The binder covers a patch of beta sheet and neighbouring loops on a rhodanese-related sulfurtransferase from Campylobacter. Two tryptophans and a phenylalanine lie on this surface, among several acidic side chains and a lysine.

The target sequence, possibly one domain of the protein: MNNLKLIQNWYASKCDGEWEHEYGLTLETVDNPGWWIEIDGESGKKPIKINIDRDDEDWFFINATENELKGSCGAENLEELLEYVVKWLMD

The starting minibinder, 64 residues long: MSEAGEIVAEYVEAIADPSLSRSQRKALARRMMAEVGFDAIERYFDEYPSKATRRAEVYYRRVQ

Predicted structure:
């Protein structure tokens, strides 16, 4: 199952008529250039702090706590970023 | 806005200068961290979301 489907399944499983009014997932472009992702509304997850900076165009980071994740990456690093996002979500 | 918040806002604007290299923007982010505490920087990022703020936050996180 690819990462997009895993994220979709996670979101659907969180929705219960109340959670989705306060929490969720945002994915957007940033003009660095790159991608930005935020996820909140979890609990008890294993914190992750990753910072990979290979060059100006090839980078990503994730700062995730027990209940929220912030991540970002270069324009061509989205799939790589989402691999780590899924690991945090499925942990 | 606090005095620390005004300093962060000035760095956010400076980082937005289109003439800067990515290395120069990283250097500005490092200077900001030397001048302003992490809590005040991150409070600013949470209180003033914008494309410019997000761009600056990316460099702030990349130099961590």
């Amino acid at each position: 199952m690819n990462n997009l489907k895993l994220i979709q399944n996670w979101y659907a499983s969180k929705c219960d008529g109340e959670w989705e009014h306060e929490y969720g997932l945002t994915l957007e472009t940033v003009d660095n250039p790159g991608w930005w992702i935020e996820i909140d509304g979890e609990s008890g997850k294993k914190p992750i702090k990753i910072n990979i900076d290979r060059d100006d165009e090839d980078w990503f980071f994730i700062n995730a706590t027990e209940n929220e994740l912030k991540g970002s990456c270069g324009a061509e690093n989205l799939e790589e970023l989402l691999e780590y996002v899924v690991k945090w979500l499925m942990d | 806005m606090s005095e620390a918040g005004e300093i962060v806002a000035e760095y956010v604007e400076a980082i937005a200068d289109p003439s800067l290299s990515r290395s120069q923007r990283k250097a500005l982010a490092r200077r900001m961290m030397a001048e302003v505490g992490f809590d005040a920087i991150e409070r600013y990022f949470d209180e003033y979301p914008s494309k410019a703020t997000r761009r600056a936050e990316v460099y702030y996180r990349r130099v961590q």

The binder's helix 4 makes most of the contacts, lying across the target's Trp36, Trp59 and Phe61, with help from helices 2 and 3. All structures and effects on binding here are a prediction model's presumably reasonable guesses, and none has been measured. Each mutant is compared with the parent sequence, meaning the best design up to that point.

## R54L and V58F

Q: What do R54L and V58F, both in helix 4, do together?

A: Predicted affinity decreases sharply. The binder's Arg54 forms salt bridges with the target's Glu28 and Glu38, while Val58 rests against its Asn32, Trp36 and Trp59. The mutant has no reliable pose; lost charge or added bulk could be responsible.

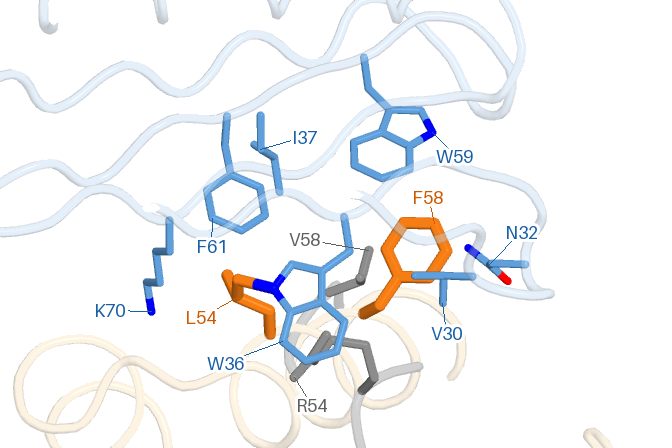
R54L and V58F near the target's Trp36 and Trp59, with old side chains gray, new ones orange and target residues blue. Only one of the repeated predictions is pictured each time, with dashes for its possible hydrogen bonds; some don't hold up in repeat predictions, and the text doesn't count them.

## R62G

Q: How does R62G, near the binder's C-terminus, fare?

A: It decreases predicted affinity. Arg62 pairs with the target's Asp53 and lies against its Trp59 and Phe61. Glycine has no side chain for either job, and the mutant's placement is uncertain.

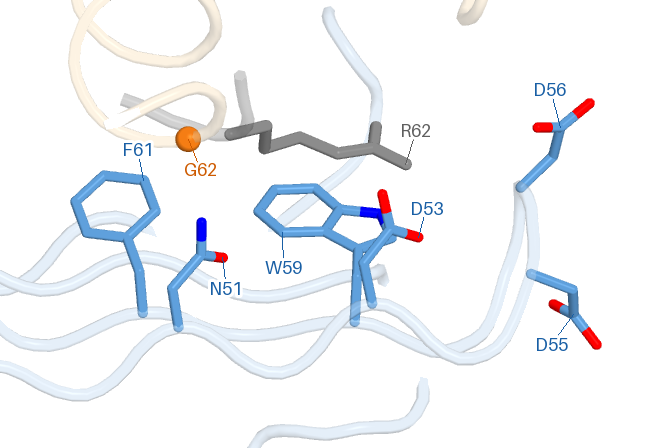
R62G beside the target's Asp53, Trp59 and Phe61.

## R55Q

Q: What happens when R55Q removes a charge from helix 4?

A: Predicted affinity holds about steady. Gln55 trades arginine's salt bridge with the target's Asp31, and its contacts with Asn32, for a hydrogen bond to the Asp31 backbone. Positive charge appears optional here.

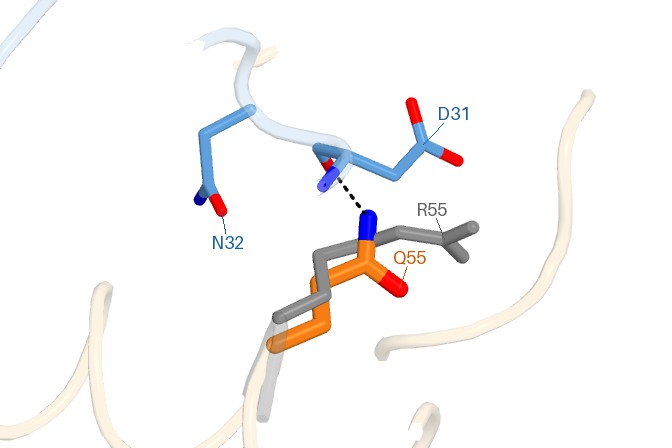
R55Q beside the target's Asp31 and Asn32.

## Y59N

Q: Does Y59N, which takes a ring off helix 4, matter?

A: There is little change in predicted affinity. Both tyrosine and asparagine only graze the target's Asn32, so there is probably little to lose.

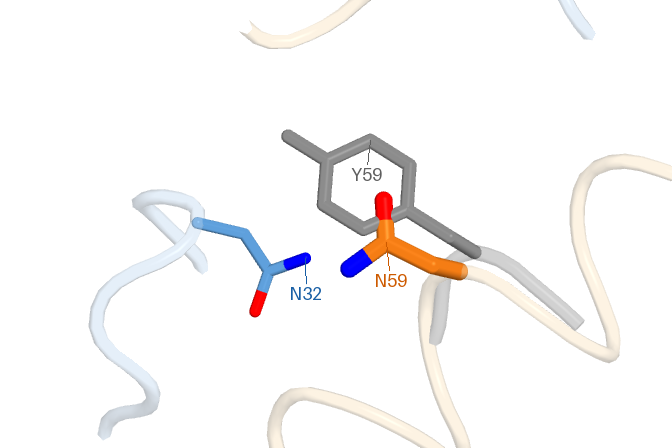
Y59N near the target's Asn32.

## R61K and R62T

Q: What about the neighbouring substitutions R61K and R62T?

A: The pair decreases predicted affinity, and no dependable pose emerges. In the parent sequence, both arginines lean on the target's Phe61, and Arg62 also pairs with its Asp53. Short, neutral threonine may be the problem, but its effect cannot be separated from lysine's.

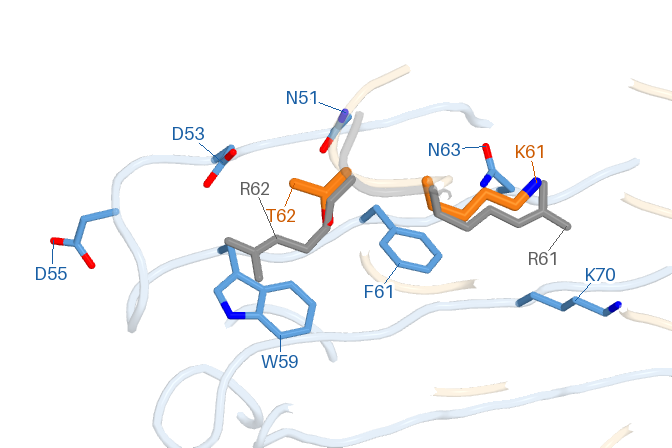
R61K and R62T with the target's Asp53, Trp59, Phe61 and Lys70.

## K51E

Q: What follows from K51E, a charge reversal early in helix 4?

A: Predicted affinity decreases. Lys51 brushes the target's Asp31, whereas glutamate finds no lasting contact and may be repelled. At the target's Asn32, the binder gains packing from Tyr59 but loses a hydrogen bond from the Arg55 backbone.

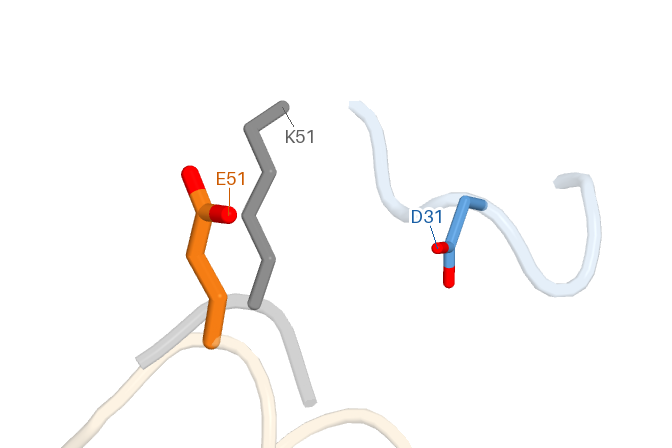
K51E near the target's Asp31.

## E57K

Q: And the opposite reversal, E57K?

A: A large decrease in predicted affinity follows. The binder's Glu57 sits against the target's Trp36 and forms a salt bridge with its Lys70. The mutant cannot be placed confidently, but lysine would presumably turn that attraction into repulsion.

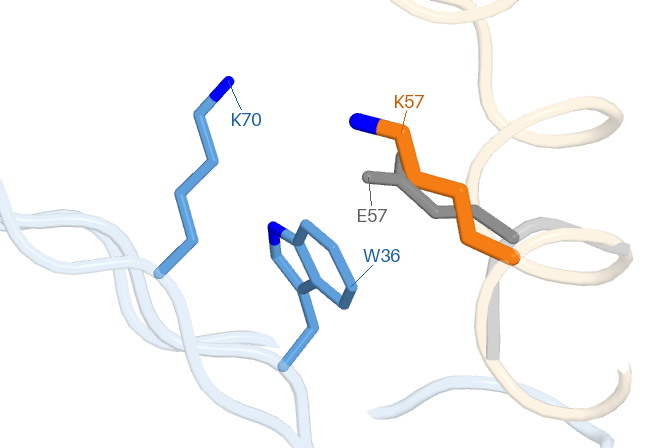
E57K with the target's Trp36 and Lys70.

## V58N

Q: How does the middle of helix 4 respond to V58N?

A: Predicted affinity decreases, leaving the pose in doubt. Valine offers a nonpolar surface to the target's Trp36 and Trp59. Asparagine is similar in size, but its amide is probably costly to shield from water.

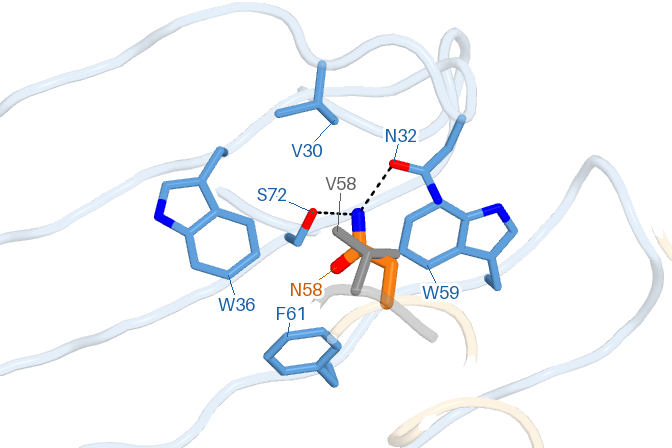
V58N among the target's Asn32, Trp36 and Trp59.

## R22M

Q: Over in helix 2, what does R22M do?

A: Predicted affinity increases, and this mutant becomes the parent sequence. Met22 still touches the target's Asp56 but gives up arginine's hydrogen bond to the Asn32 backbone. The binder's Arg62 gains one to the backbone of the target's Asp55, so the benefit may be indirect.

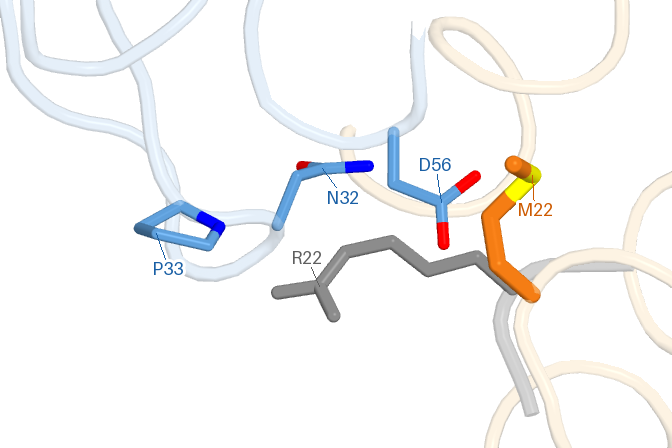
R22M with the target's Asn32, Pro33 and Asp56.

## D46E and R55H

Q: What comes of combining D46E in helix 3 with R55H in helix 4?

A: Together they increase predicted affinity, and both are carried forward. Glu46 loses aspartate's salt bridge with the target's Lys70 and has no steady partner. His55 gives up the salt bridge with the target's Asp31 but nestles against Asp31 and Asn32, keeping its backbone hydrogen bond to the latter. The binder's Arg62 adds a hydrogen bond to the target's Asp56 backbone. Neither substitution can be credited alone.

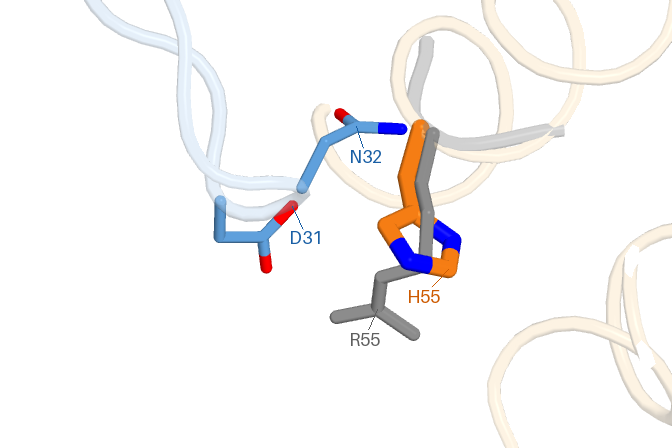
R55H beside the target's Asp31 and Asn32.

## R54Y

Q: How does the new parent sequence take R54Y?

A: Predicted affinity decreases steeply, with no trustworthy pose. Tyrosine could in principle cover the target's Val30 and Trp36 as arginine does, but it lacks the charge to pair with Glu28 and Glu38, a likely cause.

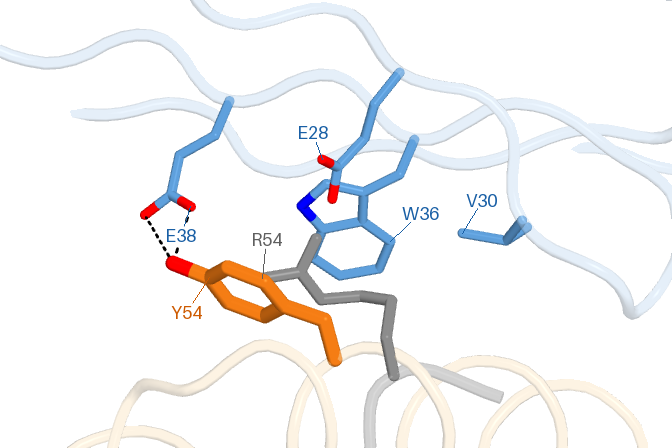
R54Y with the target's Glu28, Val30, Trp36 and Glu38.

## H55K

Q: What if H55K returns a positive charge to position 55?

A: The result is a decrease in predicted affinity. Lys55 forms a salt bridge with the target's Asp31 but lets go of Asn32. Elsewhere, the binder's Glu46 approaches the target's like-charged Glu68, and Arg61 meets the target's Asn63. Fit against the loop may count for more than charge.

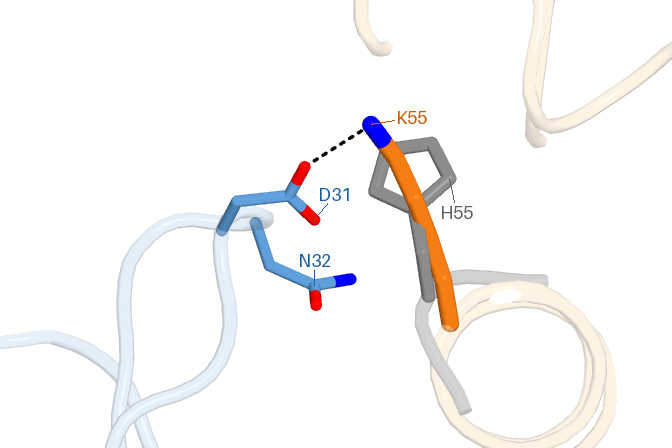
H55K beside the target's Asp31 and Asn32.

## R62Y

Q: What does an aromatic side chain bring in R62Y?

A: It greatly decreases predicted affinity. Besides its aromatic packing and salt bridge, Arg62 now hydrogen bonds to the target's backbone at Asp55 and Asp56. The mutant's pose is unresolved, but tyrosine is unlikely to reproduce that network.

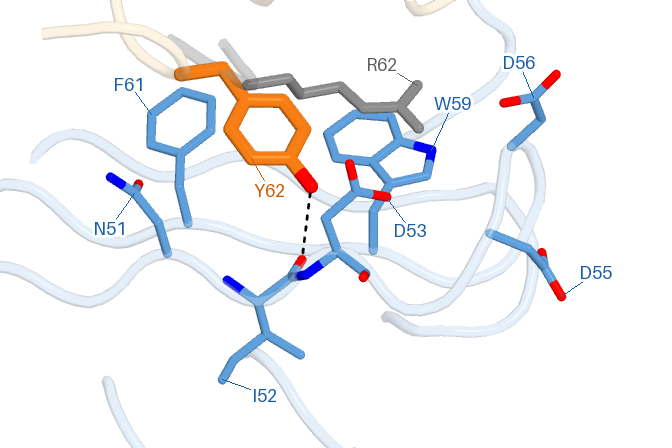
R62Y with the target's Asp53, Asp55, Asp56, Trp59 and Phe61.

## R54T

Q: Where does R54T, with its small polar side chain, land?

A: Predicted affinity decreases. Thr54 keeps contact with the target's Trp36 but loses Val30 and the salt bridges to Glu28 and Glu38. Touching the tryptophan apparently does only part of arginine's job.

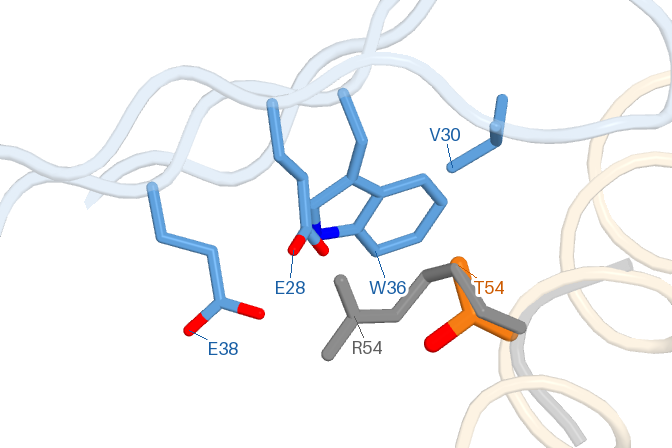
R54T with the target's Glu28, Val30, Trp36 and Glu38.

## R61P

Q: What is the effect of R61P, late in helix 4?

A: Predicted affinity decreases markedly, and the binding pose is unclear. Arg61 rests on the target's Phe61 and hydrogen bonds through its own backbone to Asn51. Proline may distort the helix and disturb both contacts.

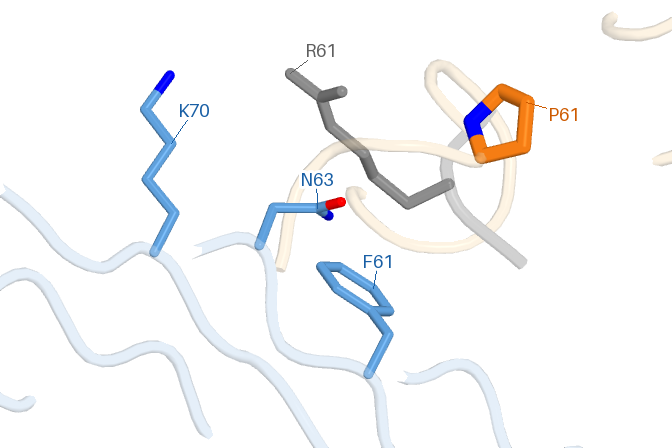
R61P, laid onto the earlier design's pose, near the target's Phe61, Asn63 and Lys70.

## M22N

Q: Back in helix 2, how does M22N compare?

A: It increases predicted affinity and joins the parent sequence. Asn22 touches the target's Asp56 as methionine does, while the binder's Arg62 loses its hydrogen bond to that residue's backbone. These contacts do not explain the gain.

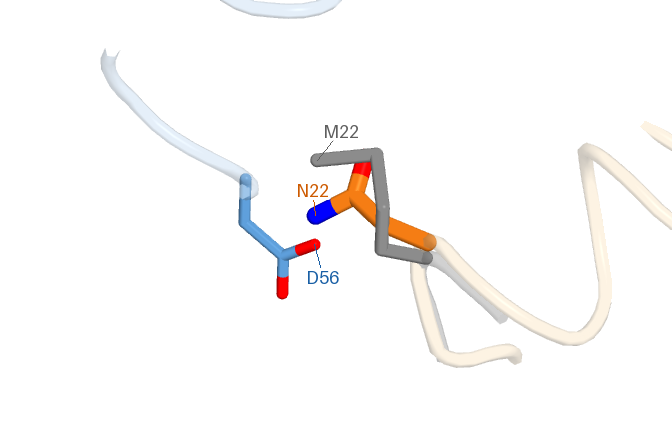
M22N beside the target's Asp56.

## R54K and R62T

Q: What happens with R54K and R62T together?

A: Predicted affinity decreases by a wide margin. Lys54 retains the target's Glu28 and Trp36 but misses Glu38. Thr62 keeps its backbone hydrogen bond to the target's Asn51, yet merely touches Asp53 and loses Asp55, Trp59 and Phe61. Either set of losses could contribute.

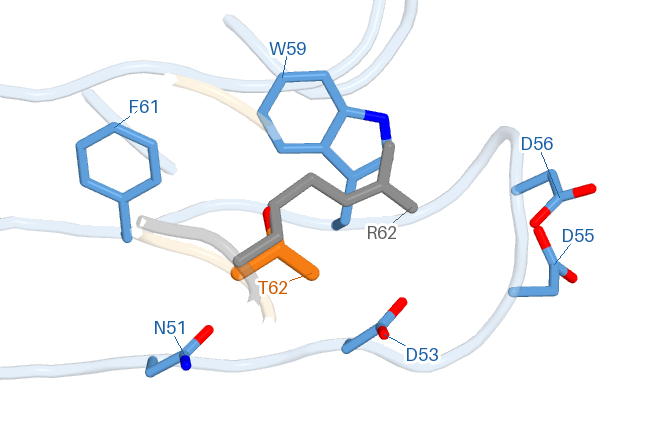
R62T with the target's Asn51, Asp53, Trp59 and Phe61.

## R62A

Q: How does R62A, with helix-friendly alanine, perform?

A: The decrease in predicted affinity is large. Ala62 only skims the target's Asp53, and arginine's other contacts vanish. Since alanine suits helices, the missing side chain is the likely cause.

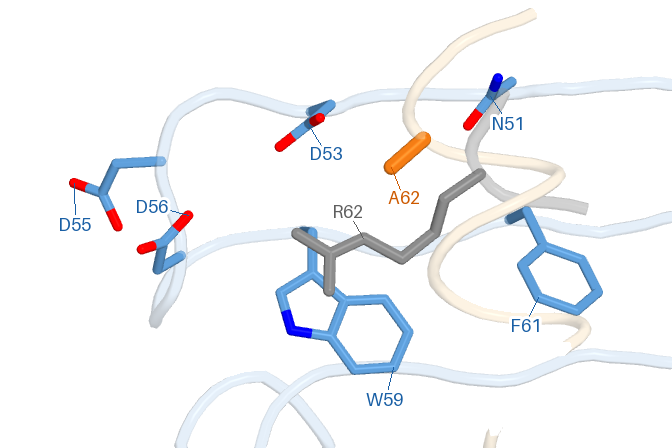
R62A with the target's Asp53, Trp59 and Phe61.

## R54W

Q: What does the broad ring of R54W do?

A: Predicted affinity decreases strongly. Trp54 lies against the target's Val30 and Trp36, which apparently cannot make up for the lost salt bridges. The target's Phe61 also trades contact with the binder's Arg62 for Val58, while Arg62 regains its hydrogen bond to the target's Asp56 backbone.

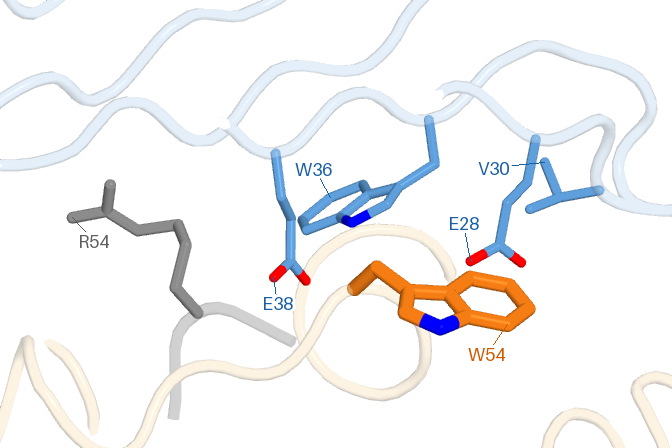
R54W near the target's Glu28, Val30, Trp36 and Glu38, with the old binder laid onto the new pose.

## What this target wants

The best design differs from the start by R22N, D46E and R55H, with far higher predicted affinity and a confidently modelled interface.

Its sequence: MSEAGEIVAEYVEAIADPSLSNSQRKALARRMMAEVGFDAIERYFEEYPSKATRHAEVYYRRVQ

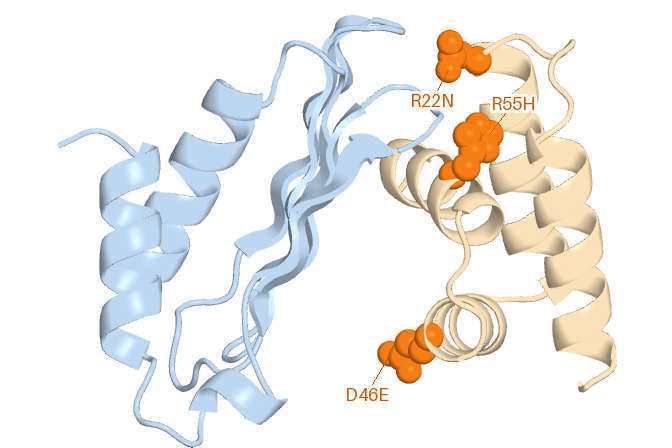
The final complex, with the target pale blue, the binder pale orange and side chains that differ from the start as orange spheres.

The predictions favor a helix whose side chains pack against the target's aromatic residues while pairing with nearby charges. The binder's Arg54 does this with the target's Trp36, Glu28 and Glu38, Arg62 with its Trp59, Phe61 and Asp53, and Glu57 with its Trp36 and Lys70. Compact, nonpolar Val58 covers the tryptophans, and Arg61 adds contact with the target's Phe61.

At the target's loops, the predictions prefer asparagine over methionine over arginine at binder position 22, lysine over glutamate at 51, and histidine over lysine at 55. Position 59 appears tolerant, and the separate value of Glu46 is unknown.

They argue against replacing the binder's Arg54 or Arg62, whether with small or aromatic residues, and against a positive charge at 57, a polar amide at 58 or proline at 61.